Client: How does a small helical binder grip a surface where exposed aromatic rings lie among charged side chains? It has to cover greasy patches without stranding charges away from water. My target is a DUF3310 domain-containing protein from Nocardia, and I start from a 64-residue minibinder.

Target: MARSTERRPLPGDLQARSHRPRHRPALTRGTRHMTDVVNHPAHYTQSRFTCECIDITRHMTFLAGNASKYIWRFAEKNGVEDLRKAAVYLRWAIEDGGTAVLYGRENLVFELVRDHVVLPLYRQPDAAPVYDALVKIGQFSDFEAALELVESAIRDYEAA

Starting binder: MKKLLKSLLKYVLEALKENSSKEVKQKVLDYVEDQIPSEMEKGGLSSEDAEKIWQKLMKIVLKR

Modelled complex:
Amino acid sequence: MARSTERRPLPGDLQARSHRPRHRPALTRGTRHMTDVVNHPAHYTQSRFTCECIDITRHMTFLAGNASKYIWRFAEKNGVEDLRKAAVYLRWAIEDGGTAVLYGRENLVFELVRDHVVLPLYRQPDAAPVYDALVKIGQFSDFEAALELVESAIRDYEAA
Amino acid sequence: MKKLLKSLLKYVLEALKENSSKEVKQKVLDYVEDQIPSEMEKGGLSSEDAEKIWQKLMKIVLKR
């Protein structure tokens, strides 16, 4: 438990209500199970996130959904190669413009990402920072911020 | 483009005839997803057409 509160900004980053929540919440106070997850991150299949990737990406565009898929699974699949694929999808999404989410599904995806990505990551302070890209894509359609996170992770991998 | 859709549709229909478990659906979608970027990179498939192919096949897979 080296870092108790990663800056996984829950409400403050995703809200644009002109509120300035200084909130780095202790949302994970009842974290005994999360402590076990931190000690054994690969021990619980699917424990990093609390739904299947397709449960969210089925409501997204092809480019955004596939970028999200590669980011979601990279540690269990092909590692940095999957992050490189995610970067390709993100660059295409930036060129095309538009949003990550199919018409009319924005609130649904926002809530799914909050409940099944944001909250789990908040309970896992040792999770790779690149997973924040899932939030940038799904809640904000911010492909550029997501690409920066992905490229930073690729650079870190290559420097190791 | 029409060759890619036809090929992927055949794969999807064959892969899902016997079993529609969540694991089989995921494997089928992974294959479909992996085949589309190669055609987009070659310039033979626009992102608009890739979206149409993807949405059609995803609906078939998830419906079963």
């Amino acid at each position: 438990m080296a870092r108790s509160t990663e800056r996984r900004p829950l409400p403050g980053d995703l809200q644009a209500r002109s509120h300035r929540p200084r909130h780095r919440p202790a949302l994970t106070r009842g974290t005994r199970h999360m402590t076990d997850v931190v000690n054994h991150p690969a021990h619980y299949t699917q424990s990093r996130f609390t739904c299947e990737c397709i449960d969210i990406t089925r409501h997204m565009t092809f480019l955004a959904g596939n970028a999200s898929k590669y980011i979601w699974r990279f540690a269990e699949k092909n590692g940095v190669e999957d992050l490189r694929k995610a970067a390709v999808y993100l660059r295409w999404a930036i060129e095309d413009g538009g949003t990550a989410v199919l018409y009319g599904r924005e609130n649904l995806v926002f809530e799914l990402v909050r409940d099944h990505v944001v909250l789990p990551l908040y309970r896992q302070p040792d999770a790779a920072p690149v997973y924040d890209a899932l939030v940038k894509i799904g809640q904000f359609s911010d492909f550029e911020a997501a690409l920066e996170l992905v490229e930073s992770a690729i650079r870190d991998y290559e420097a190791a | 483009m029409k060759k890619l859709l036809k090929s992927l549709l055949k794969y999807v229909l064959e892969a899902l005839k016997e079993n529609s478990s969540k694991e089989v659906k995921q494997k089928v979608l992974d294959y479909v997803e992996d085949q589309i970027p190669s055609e987009m990179e070659k310039g033979g498939l626009s992102s608009e057409d890739a979206e149409k192919i993807w949405q059609k096949l995803m609906k078939i897979v998830l419906k079963r």

Consultant: The binder's second and third helices face the site. The target offers Phe62, Tyr89 and Trp92 for packing, Lys69 and Arg73 as positive charges, and Asp96 as a negative one. All the structures and binding effects here come from computation, not experiment.

Client: What does Glu33→Met/Met40→Leu do to the starting binder?

Consultant: It is predicted to bind far worse. In the second helix, Glu33 forms a salt bridge with target Lys69, and Met40 lies against target Trp92. Methionine cannot pair with a charge, and leucine is shorter and branched, so either substitution could be responsible. The variant has no reliable placement on the target.

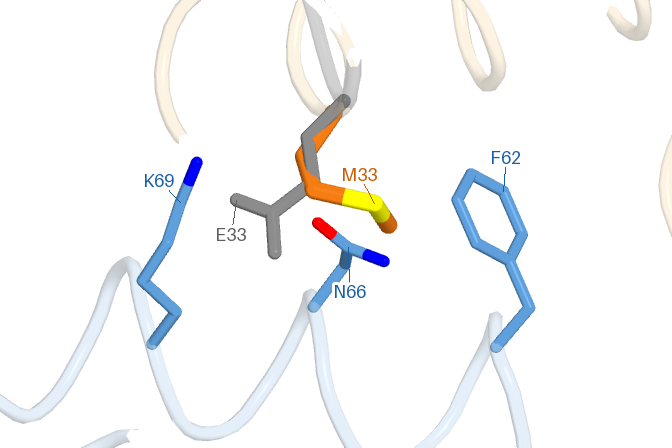
Glu33→Met overlaid on the earlier pose near target Phe62, Asn66 and Lys69, with the old side chain gray, the new one orange and target residues blue. Throughout, dashed lines are the polar contacts of just the one model drawn; only those that persist from model to model count as bonds in the text.

Client: How about Lys22→Arg/Ser47→Tyr?

Consultant: That pair comes out behind in the prediction. Lys22, in the second helix, only grazes target Glu52, while Ser47, in the third, hydrogen bonds to target Asp96. Tyrosine's hydroxyl sits beyond a bulky ring and may be unable to repeat that bond, but the pose is uncertain and the two effects cannot be separated.

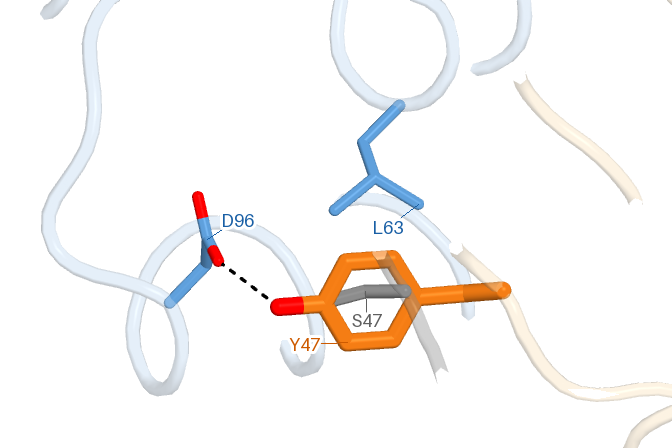
Ser47→Tyr beside target Leu63 and Asp96.

Client: And Trp54→Leu?

Consultant: It is predicted to bind worse, with no convincing pose. Trp54 extends from the third helix onto target Phe62. Leucine is still hydrophobic, but probably covers too little of that ring.

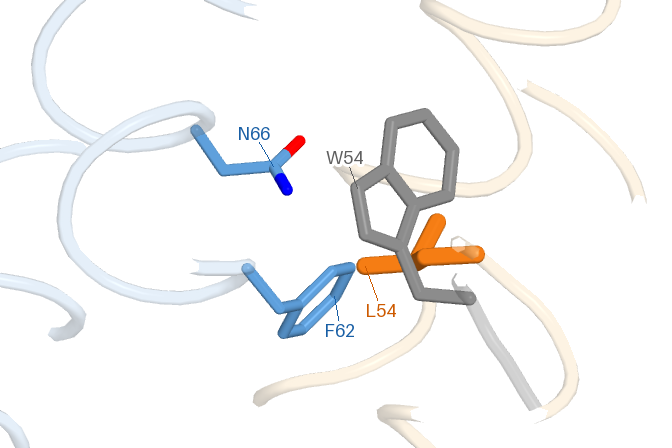
Trp54→Leu overlaid on the earlier pose near target Phe62 and Asn66.

Client: What happens with Leu62→His?

Consultant: The prediction puts it behind. Binder Leu62, near the end of the third helix, rests against target Ile54 and Arg58. A polar imidazole plausibly suits isoleucine and the carbon stem of arginine less well, though no dependable pose confirms this.

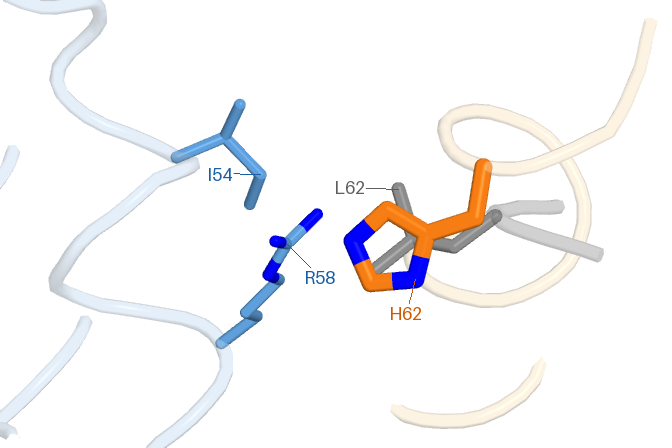
Binder Leu62→His beside target Ile54 and Arg58.

Client: Where does Glu41→Ala/Ser47→Thr land?

Consultant: Far ahead in the prediction, so it becomes the running best. Thr47 keeps serine's hydrogen bond to target Asp96 and adds packing against that residue and target Leu63, as its extra methyl might allow. Position 41, in the second helix, only brushes target Trp92 before and after. Alanine there removes a charge beside a ring and favors a helix, so the credit could belong to either substitution or both.

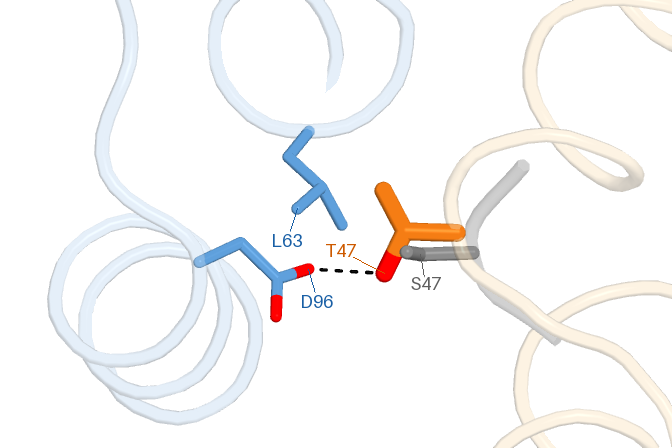
Ser47→Thr with target Leu63 and Asp96.

Client: With those carried forward, what about Lys22→Arg/Gln26→Met?

Consultant: This is predicted to bind far worse, and its placement is unresolved. In the running best, Lys22 makes a salt bridge with target Glu52, and Gln26, a turn along the helix, lightly touches target Ile54, Lys69 and Arg73. Arginine keeps the charge but alters its geometry, while methionine removes a polar group near positive charges. Both losing variants with Arg22 carry another substitution, so its own effect is unknown.

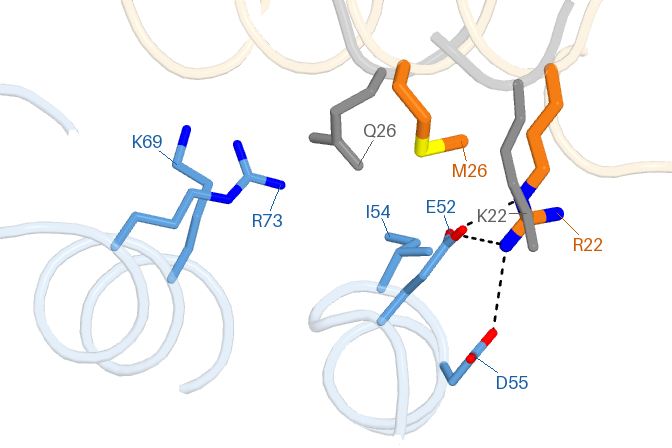
Lys22→Arg/Gln26→Met among target Glu52, Ile54, Asp55, Lys69 and Arg73.

Client: What does the round with Asp49→Glu show?

Consultant: It falls far behind in the prediction and yields no trustworthy pose. Asp49, in the third helix, has no lasting contact with the target, and glutamate merely lengthens it by one carbon. The contacts don't explain this result.

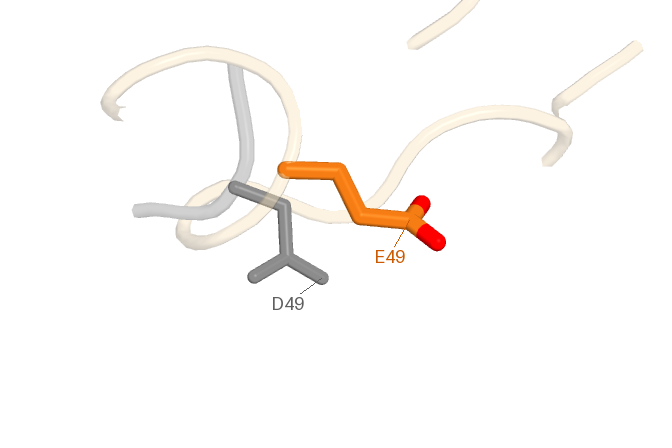
Asp49→Glu overlaid on the earlier pose, with no target residue near enough to draw.

Client: And Glu51→Asp/Gln55→Asn?

Consultant: The pair is predicted to bind far worse. From the third helix, Glu51 lies against target Thr61 and Phe62 and hydrogen bonds to the latter's backbone, while Gln55 meets target Leu102. Each substitution preserves the functional group but shortens its tether. Lost reach is a reasonable inference, though the variant's position is uncertain.

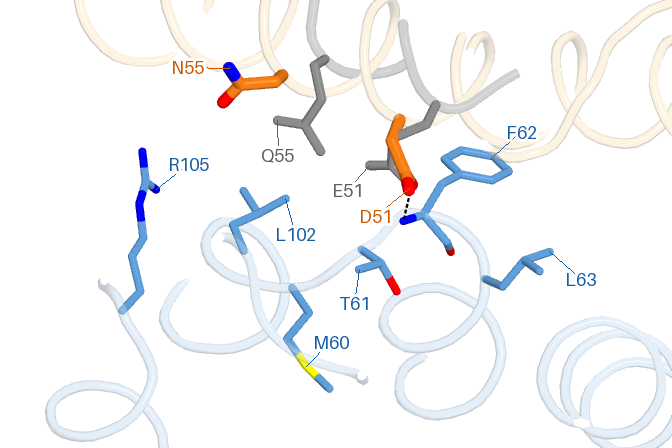
Glu51→Asp/Gln55→Asn near target Met60, Thr61, Phe62, Leu63, Leu102 and Arg105.

Client: How does Met40→Tyr fare?

Consultant: It comes out far behind in the prediction, without a settled pose. In the running best, Met40 fits against both Phe62 and Trp92 of the target. A flexible, unbranched chain can probably adapt to those rings in a way that rigid tyrosine cannot, and the same could apply to the earlier leucine.

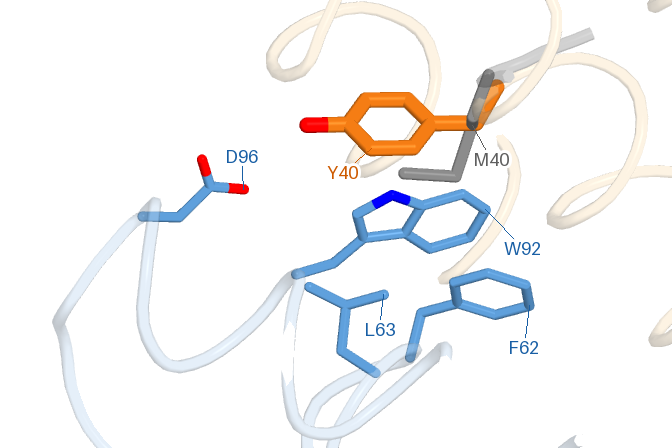
Met40→Tyr overlaid on the earlier pose near target Phe62, Leu63, Trp92 and Asp96.

Client: What about Leu29→Phe/Glu33→Asp?

Consultant: Predicted binding is far worse, and the binder shifts. Leu29, in the second helix, skims target Ile54, whereas Phe29 has no steady partner. Asp33 keeps the salt bridge to target Lys69 and gains a hydrogen bond to target Tyr70, but lacks glutamate's packing on target Phe62 and Asn66.

Elsewhere, binder Asp30 loses target Lys69, binder Ile36 leaves target Phe62, and binder Pro37 trades target Trp92 for Lys85 and Val88. A new salt bridge from binder Asp34 to target Lys85 apparently does not compensate.

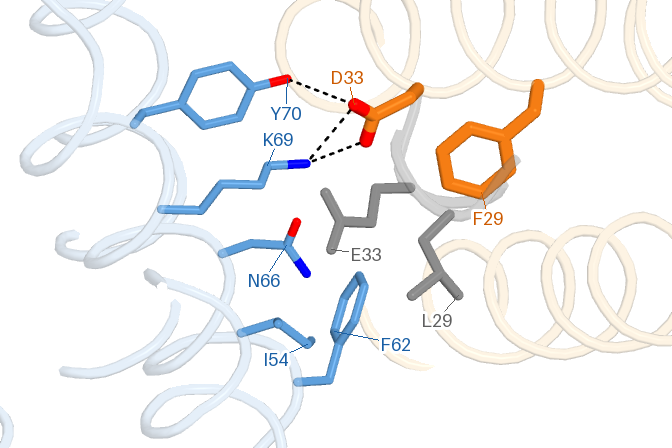
Leu29→Phe/Glu33→Asp with target Ile54, Phe62, Asn66, Lys69 and Tyr70.

Client: And if the pair is Glu51→Asp/Trp54→Gln?

Consultant: It is predicted to bind far worse, with no credible placement. Both original residues touch target Phe62. Aspartate may fall short of its backbone, and glutamine replaces a broad aromatic face with a polar amide. Either could disturb the hold on that residue.

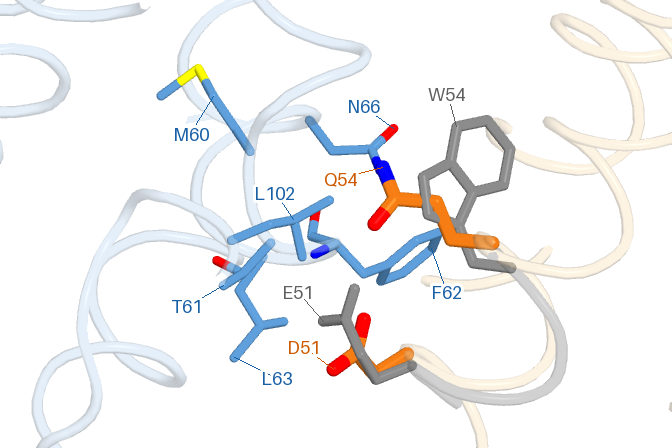
Glu51→Asp/Trp54→Gln near target Met60, Thr61, Phe62, Leu63, Asn66 and Leu102.

Client: How does Gln26→Asn/Trp54→Phe compare?

Consultant: The prediction places it far behind and leaves the pose in doubt. Asparagine shortens a side chain that only just reaches target Ile54, Lys69 and Arg73. Phenylalanine offers target Phe62 a smaller ring than tryptophan does. All the replacements of Trp54 are smaller and lose, which suggests that area matters, although only leucine appears alone.

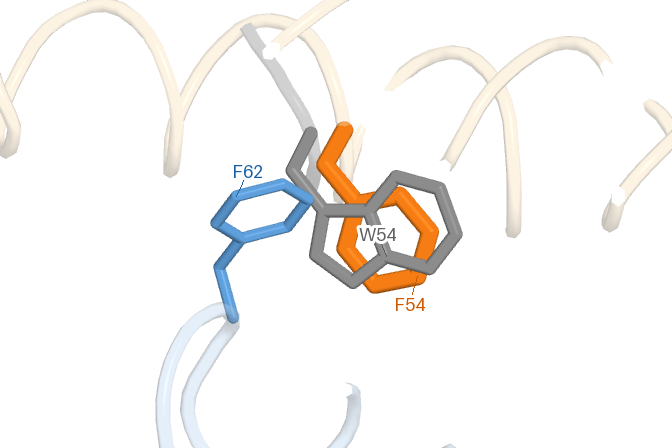
Binder Trp54→Phe beside target Phe62.

Client: What is the effect of Ala50→Phe?

Consultant: It is predicted to bind far worse. Ala50, in the third helix, makes glancing contact with target Phe62, which binder Ile36, Met40 and Trp54 already surround. There may be no room for another ring, though crowding is only an inference without a reliable pose.

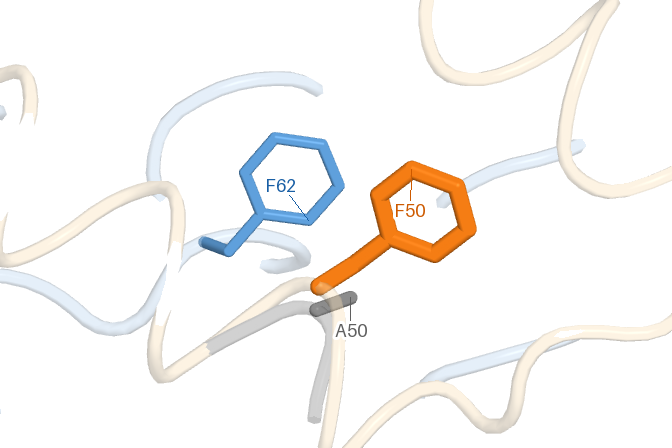
Ala50→Phe next to target Phe62.

Client: And Glu33→Gln/Glu51→Thr?

Consultant: That comes out far behind in the prediction, with no clear binding position. Glutamine has roughly the shape of Glu33 but no charge for the salt bridge with target Lys69. Threonine is short and branched, and may miss the backbone of target Phe62 that Glu51 reaches. Neither effect is isolated.

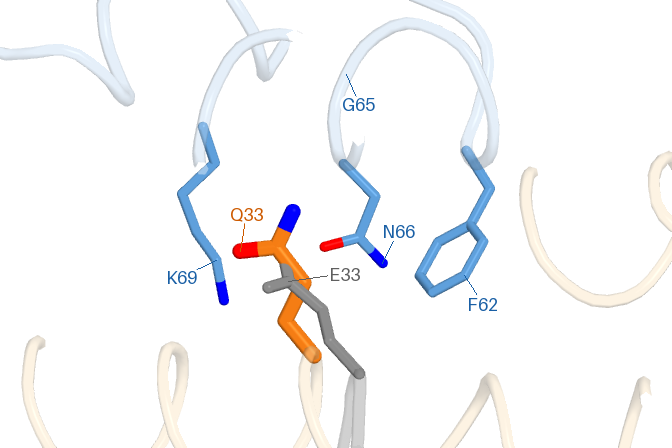
Glu33→Gln near target Phe62, Gly65, Asn66 and Lys69.

Client: What does Leu29→Ala do?

Consultant: It is predicted to bind far worse. The light contact with target Ile54 disappears and the binder moves. Its Asp30, Glu33 and Ile36 lose target Lys69, Asn66 and Phe62, respectively, while Glu33 picks up target Tyr70 and Pro37 meets target Lys85 and Val88. The variant containing Phe29 shifts similarly, so leucine's particular size may help seat the helix despite its scant contact.

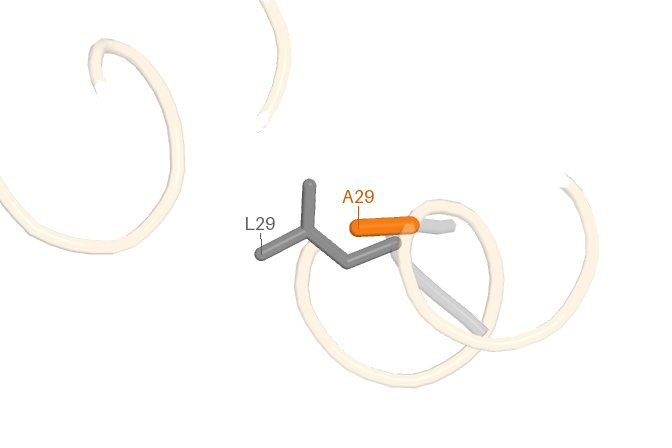
Leu29→Ala with the old binder overlaid on the new pose and no target residue near enough to draw.

Client: How about Pro37→Ala?

Consultant: It is predicted to bind far better and becomes the running best. Pro37, within the second helix, sits against target Tyr89 and Trp92. Alanine keeps both and adds target Pro11. Binder Ala41 now packs properly against target Trp92, although Thr47 lets go of target Leu63. Proline lacks the backbone NH needed for a helical hydrogen bond, so alanine probably permits a more regular helix while staying small enough to fit.

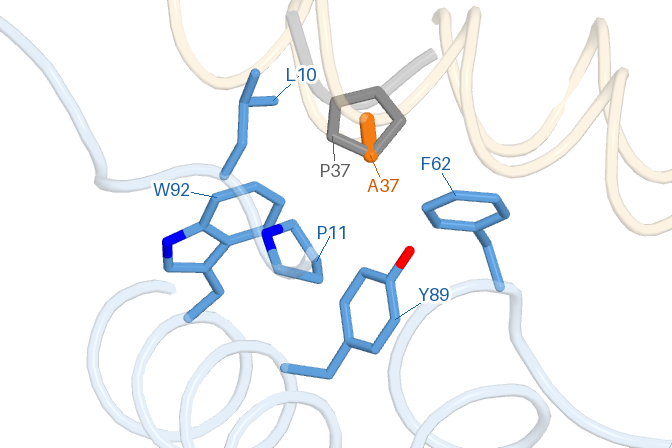
Pro37→Ala with the old binder overlaid on the new pose, near target Leu10, Pro11, Phe62, Tyr89 and Trp92.

Client: On that background, what about Lys42→Glu?

Consultant: It comes out about level in the prediction, so the running best keeps lysine. Lys42, in the second helix, has no persistent target contact. Glutamate just grazes target Arg7 without forming a salt bridge, and binder Thr47 loses its packing on target Asp96. A charge this peripheral seems to matter little.

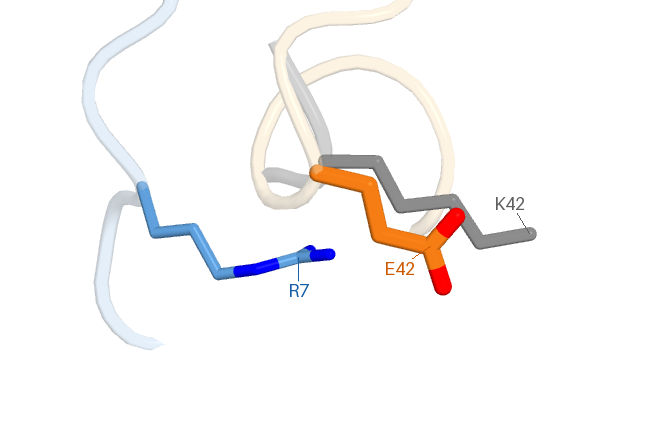
Lys42→Glu near target Arg7.

Client: Which design is best overall?

Consultant: The one carrying Pro37→Ala/Glu41→Ala/Ser47→Thr. It is predicted to bind far better than the start, with a confidently modelled interface.

Final binder: MKKLLKSLLKYVLEALKENSSKEVKQKVLDYVEDQIASEMAKGGLSTEDAEKIWQKLMKIVLKR

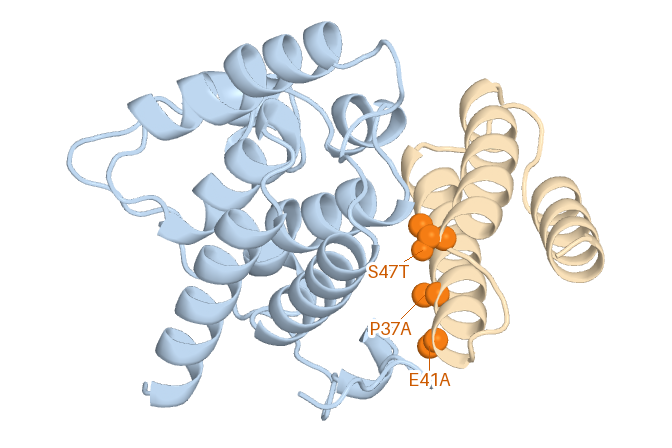
The final complex, with the target pale blue, the binder pale orange and side chains that differ from the start as orange spheres.

Client: So what does this target want from a binder?

Consultant: The predictions favor a close hydrophobic fit around target Phe62, supplied by binder Ile36, flexible Met40 and broad Trp54, with a small residue at 50. Against target Tyr89 and Trp92, they favor small, helix-friendly alanine at 37. The best design also has alanine at 41, which meets target Trp92 and Leu10 and makes a backbone hydrogen bond with target Arg8. Binder Met58 and Leu62 provide nonpolar cover at target Arg58, with Leu62 also reaching Ile54.

Around that packing, the favored polar groups have the right charge and reach. Binder Asp30 and Glu33 pair with target Lys69, and Glu33 also hydrogen bonds to target Tyr70 and Tyr89. Binder Glu51 and Gln55 reach the backbone of target Phe62 and Met60, and a compact hydroxyl residue at 47 meets target Asp96.

The predictions argue against proline at binder position 37, bulky rings at 40 or 50, histidine at 62 and shrinking Trp54. On the less certain evidence of paired substitutions, they also discourage shortening or neutralizing Glu33 and Glu51. They favor keeping Leu29 and Asp49 too, since a residue with little target contact is not necessarily free to change.